# Side-chain edits to a minibinder against a halobacterial PemK-like toxin

The starting design was a helical minibinder of 87 residues, which laid its first helix across a PemK-like, MazF-like toxin from a type II toxin-antitoxin system of Halobacteria. All structures and binding changes described here were computed, not measured.

Target sequence: MKYERGDVVEAGDPFDESKPSRPFAIVNTAAHPFDGEQYVAVTLTTRTWYDETIPITDDDFLDGGLPKESYLVPWGVVSLSHDDILDWFGRVESEPLNDAVDRLVGYLRD

Starting design: HRPLTRAEQDEDLVTSFADIQKPLKKGALKDPEAFEEAIRESERLVDELAKTAGEAADILRGIVARVRAGGEPARRELKALGEELSD

Binder helix 1 ran from the target's helical Leu104, Leu108 and Arg109, over the strand from Val77 to Ser79, to the loop bearing Phe15. Helix 3 also touched target Arg109, while the binder's C-terminal end reached target Arg22, Arg47 and Tyr50. Each round edited the best binder so far, called the template.

## Round 1: Asp87Gln

The binder's last residue, Asp87, formed a salt bridge with target Arg47. Glutamine there made a poorer predicted binder. The variant could not be placed reliably on the target, but losing the charge that paired with the arginine is a plausible cause.

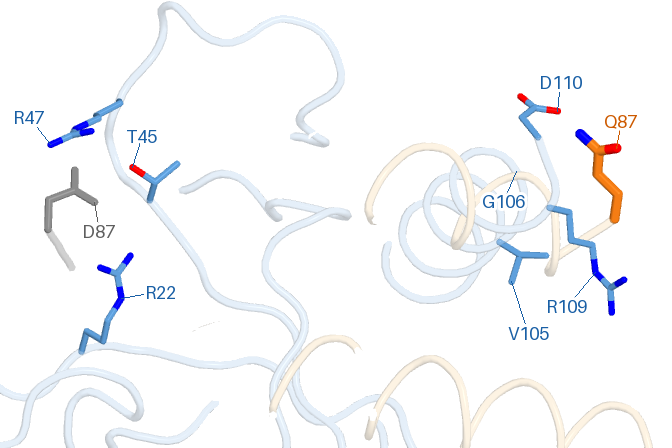
Asp87Gln overlaid on the template's pose near target Arg22 and Arg47, with the old side chain gray, the new one orange and target residues blue. Dashes in these pictures mark polar contacts in a single prediction; the text goes by what most predictions agree on, which may be fewer bonds.

## Round 2: Ile59Ser

Ile59, in binder helix 3, rested against target Arg109. The serine variant was a poorer predicted binder, with an uncertain position. A small polar group may not cover the arginine's aliphatic stem as isoleucine did.

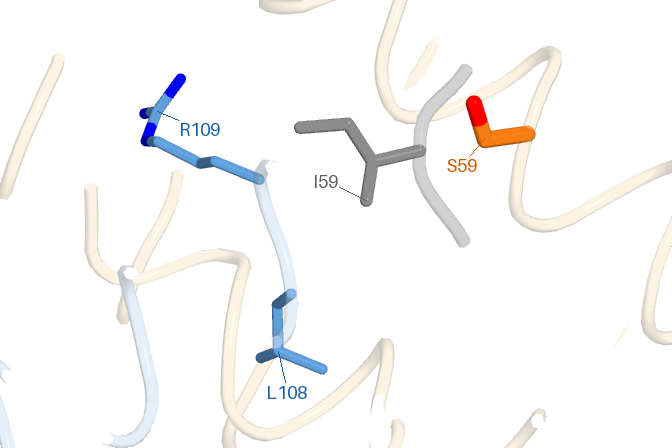
Ile59Ser overlaid on the template's pose, beside target Leu108 and Arg109.

## Round 3: Ala18Gln

In binder helix 1, Ala18 lay against target Val77, Val78 and Ser79. Swapping it for glutamine gave a poorer predicted binder. No dependable complex emerged; the helix probably sat too near the strand to admit a longer side chain.

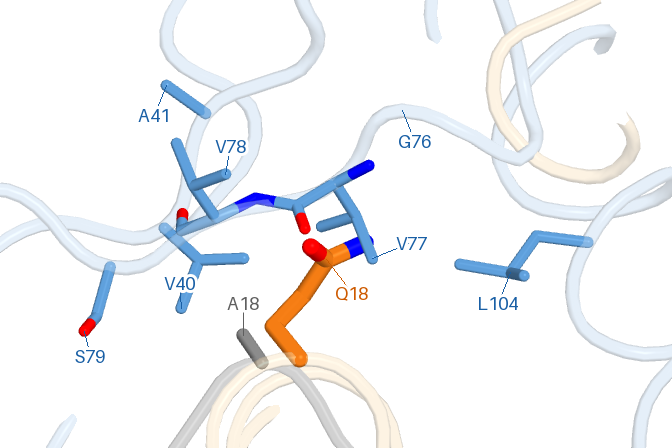
Ala18Gln overlaid on the template's pose, facing target Val40, Val77, Val78 and Ser79.

## Round 4: Lys26Val

Farther along helix 1, binder Lys26 leaned on target Phe15. With valine, the design was a poorer predicted binder and lacked a trustworthy placement. Valine is shorter and less suited to helices, and either property could have mattered.

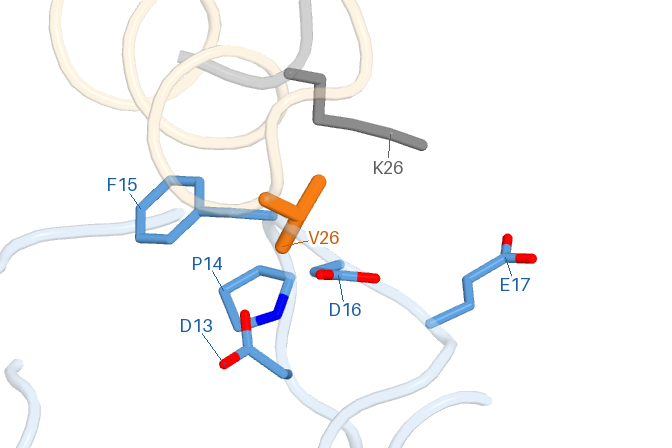
Lys26Val overlaid on the template's pose, by the target loop around Pro14 and Phe15.

## Round 5: Asp19Met

Asp19 of binder helix 1 only grazed target Ser79. Methionine produced a better predicted binder, which became the template. The new side chain reached target Phe34, suggesting that a flexible nonpolar group suited this aromatic patch. The gain came although binder Ala18 and Gln21 lost contact with target Val77, and binder Leu85 with target Phe15.

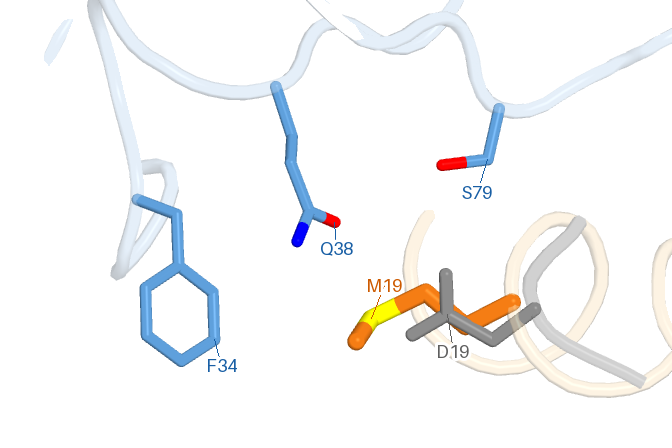
Asp19Met with target Phe34, Gln38 and Ser79.

## Round 6: Lys30Arg

Binder Lys30, late in helix 1, had no consistent partner on the target. Arginine left predicted binding about the same, and the template stayed. It kept the positive charge and likewise made no lasting contact.

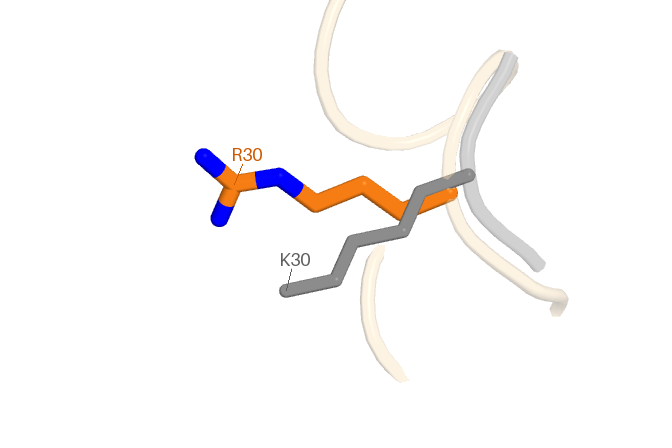
Lys30Arg, with no target residue near enough to draw.

## Round 7: Lys22Thr

From helix 1, binder Lys22 touched target Pro14, Phe15 and Ser79, hydrogen-bonded to that serine's backbone and formed a salt bridge with target Asp84. The threonine variant was a better predicted binder and was carried forward.

Thr22 kept only the hydrogen bond. Elsewhere, binder Ala18 and Gln21 regained target Val77, and binder Leu13 met target Arg109. A compact residue may have let the helix settle against the strand, outweighing the lost salt bridge.

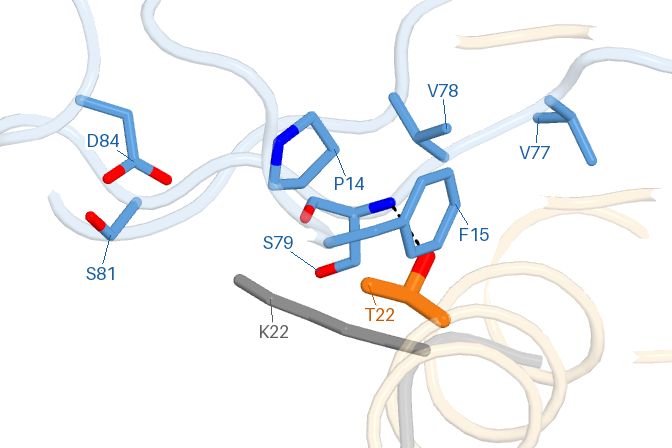
Lys22Thr among target Pro14, Phe15, Ser79 and Asp84.

## Round 8: Leu85Lys

Leu85, in binder helix 4, sat against target Gly76 and hydrogen-bonded through its backbone to target Arg22. Lysine gave a comparable predicted binder and was not kept. It merely brushed target Lys19, and binder Ser86 lost its contacts with target Asp13 and Lys19, so these interactions may have contributed little.

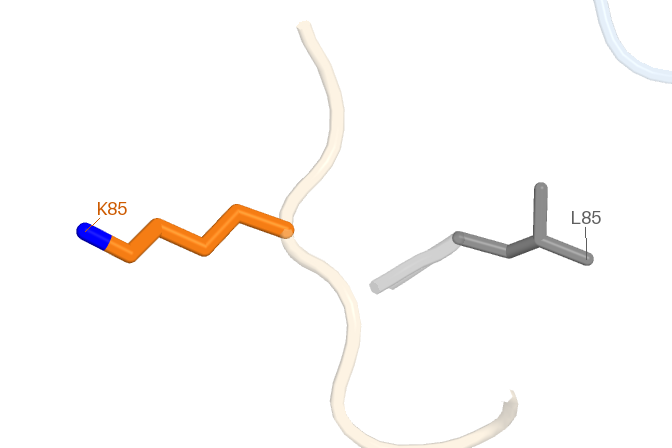
Leu85Lys, with the old binder overlaid on the new pose and no target residue near enough to draw.

## Round 9: Ala18Leu

Binder Ala18 was now nestled among target Val40, Val77, Val78 and Ser79. Leucine made a far poorer predicted binder, with no reliable pose. Since polar glutamine and nonpolar leucine both did harm, size was the likely problem.

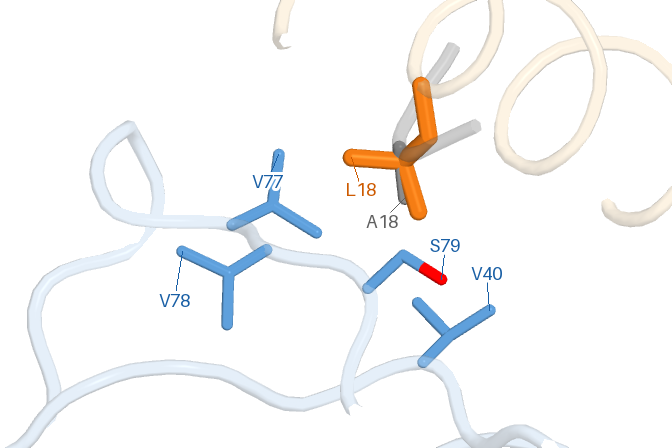
Ala18Leu with target Val40, Val77, Val78 and Ser79.

## Round 10: Leu13Lys

Leu13 of binder helix 1 pressed against target Leu108 and Arg109. A far poorer predicted binder resulted when lysine replaced it. The placement was uncertain, but the edit presumably removed nonpolar packing while bringing a positive charge toward the arginine.

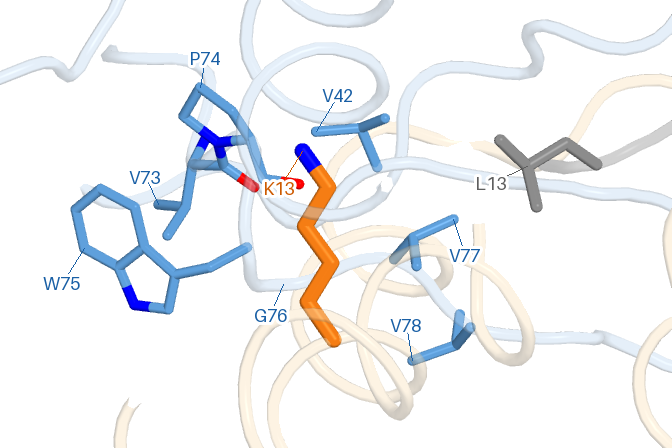
Leu13Lys overlaid on the template's pose, with target Val42 and the stretch from Val73 to Val78.

## Round 11: Leu29Ala

Binder Leu29 was among the helix 1 residues touching target Phe15. Trimming it to alanine made little predicted difference, and the template was retained. Ala29 scarcely reached the ring and binder Lys26 lost its contact there, so that contact alone may not explain the Lys26Val result.

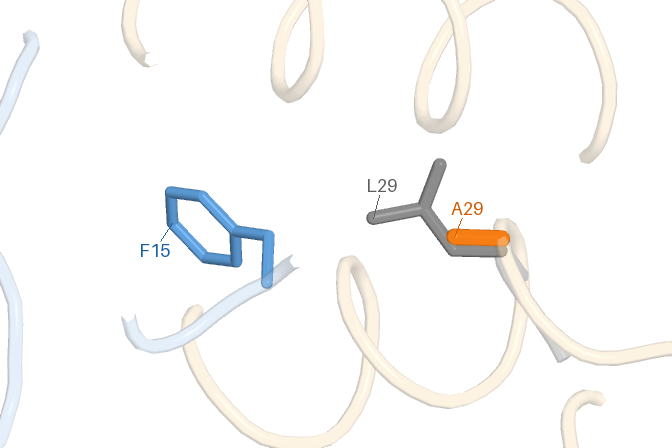
Leu29Ala beside target Phe15.

## Round 12: Glu55Leu

In the template, Glu55 of binder helix 3 formed a salt bridge with target Arg109. The leucine variant was a poorer predicted binder. Leu55 found no stable partner, while binder Leu13 parted from target Arg109 and binder Ala18 from target Val77. The charge pair probably helped seat this end of the interface.

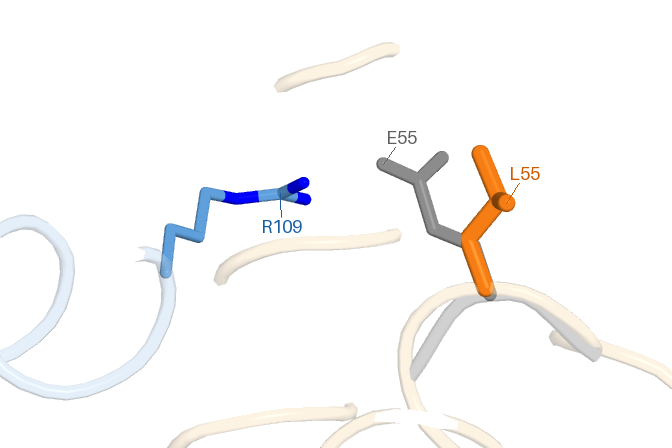
Glu55Leu beside target Arg109.

## Round 13: Ser86Gln

Ser86, in binder helix 4, hydrogen-bonded to target Asp13 and touched target Lys19. Glutamine gave neither a better nor a poorer predicted binder, so serine stayed. Gln86 only skimmed target Lys19, Arg22 and Arg47, again suggesting that the hydrogen bond was dispensable.

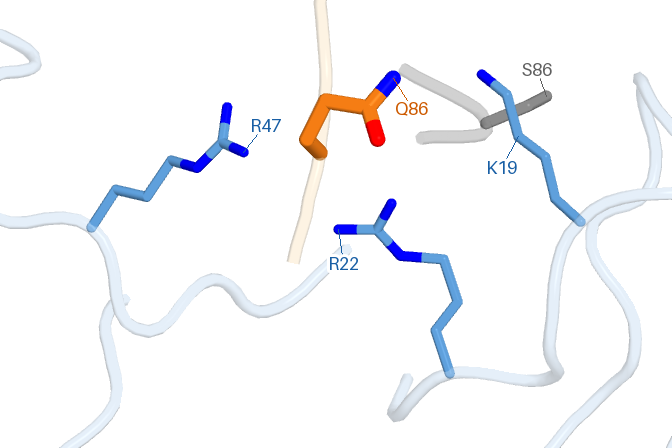
Ser86Gln near target Lys19, Arg22 and Arg47, with the old binder overlaid on the new pose.

## Round 14: Gln21Ile

Binder Gln21, in helix 1, hydrogen-bonded to the backbone of target Val77. Predicted binding held level with isoleucine, which was not adopted. Ile21 made only a glancing contact with that valine, and the contacts do not explain why losing the bond cost so little.

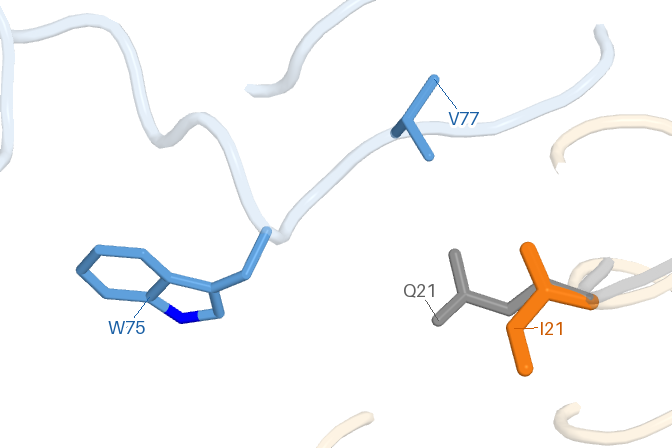
Gln21Ile with target Trp75 and Val77.

## Round 15: Val14Phe

Val14 of binder helix 1 contacted target Leu104. Phenylalanine yielded a similar predicted binder, leaving the template unchanged. The ring reached target Val27, Val40, Val101 and Val105, but binder Ala18 and Gln21 lost target Val77, and binder Asp10 approached the like-charged target Asp102. Gains and losses may have cancelled.

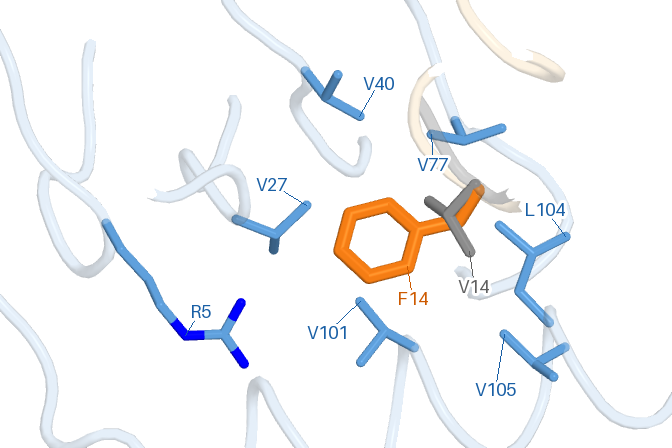
Val14Phe among target Val27, Val40, Val101, Leu104 and Val105.

## Round 16: Thr22Phe

Binder Thr22 held a hydrogen bond to the backbone of target Ser79. With phenylalanine, the design was a far poorer predicted binder. The ring met target Pro14 and Phe15, but the bond disappeared, binder Ala18 left target Val77 and Ser79, and binder Lys26 left target Phe15. As with lysine here, bulk probably kept the helix from settling, this time without the hydrogen bond to compensate.

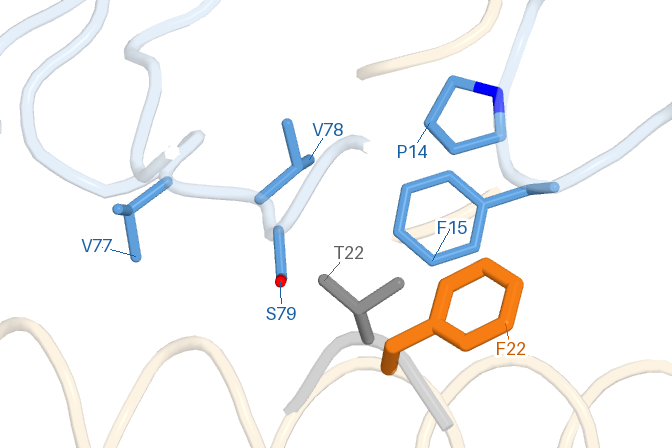
Thr22Phe with target Pro14, Phe15 and the strand from Val77 to Ser79.

## Round 17: Ala65Ser

Ala65, in binder helix 3, made no persistent target contact. Serine gave an equivalent predicted binder and was not carried forward. It too stayed out of the interface, which likely explains the indifference.

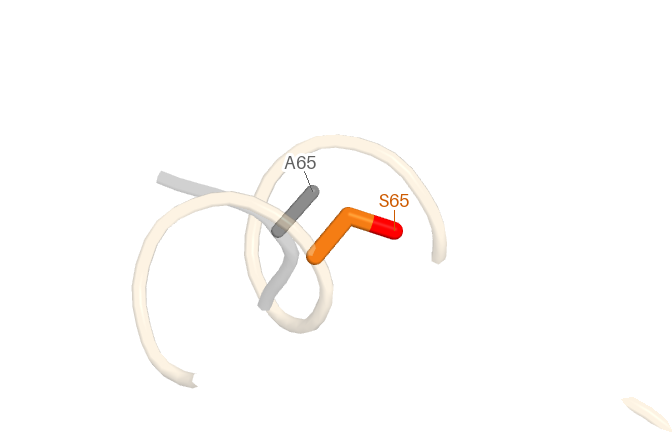
Ala65Ser, with no target residue within drawing range.

## Round 18: Lys25Ile

Lys25 of binder helix 1 lay against target Phe15. Isoleucine made a far better predicted binder and entered the template. Ile25 touched the same ring, probably offering it a firmer nonpolar surface without a charge to accommodate. Binder Gln21 gained a hydrogen bond to the backbone of target Trp75, and binder Glu84 and Leu85 settled against target Tyr50 and Phe15, respectively, although binder Leu13 lost target Arg109.

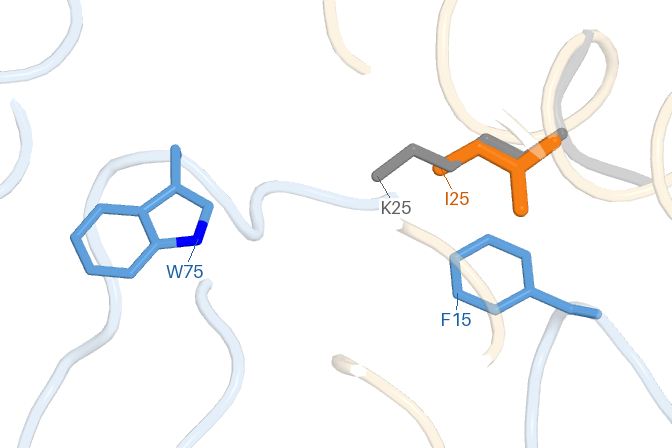
Lys25Ile with target Phe15 and Trp75.

## The final design: Asp19Met/Lys22Thr/Lys25Ile

The best design carried these three helix 1 edits. It was a far better predicted binder than the start, with a confidently modelled interface.

Final sequence: HRPLTRAEQDEDLVTSFAMIQTPLIKGALKDPEAFEEAIRESERLVDELAKTAGEAADILRGIVARVRAGGEPARRELKALGEELSD

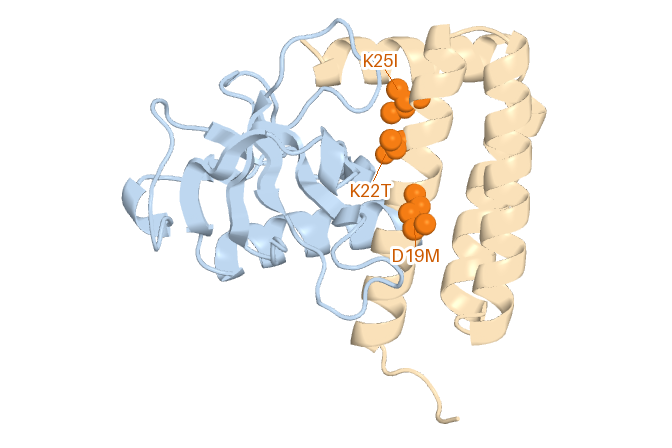
The whole final complex, with the target pale blue, the binder pale orange and Asp19Met/Lys22Thr/Lys25Ile as orange spheres.

## What this target wants from a binder

The predictions favored a helix lying close to the target strand from Val77 to Ser79, with a tiny side chain at binder position 18 and a compact hydrogen-bonding one at 22. Nonpolar residues flanked this center: binder Leu13 against target Leu108, binder Met19 against target Phe34, and binder Ile25 against target Phe15. The target's arginines appeared to prefer acidic partners, binder Glu55 for Arg109 and binder Asp87 for Arg47, with binder Ile59 adding nonpolar cover to the former.

The predictions argued against bulk at binder positions 18 and 22, lysine at 13, valine at 26, serine at 59 and removal of either acid. Binder positions 14, 21, 29, 30, 65, 85 and 86 each tolerated the one alternative tried, without a predicted gain.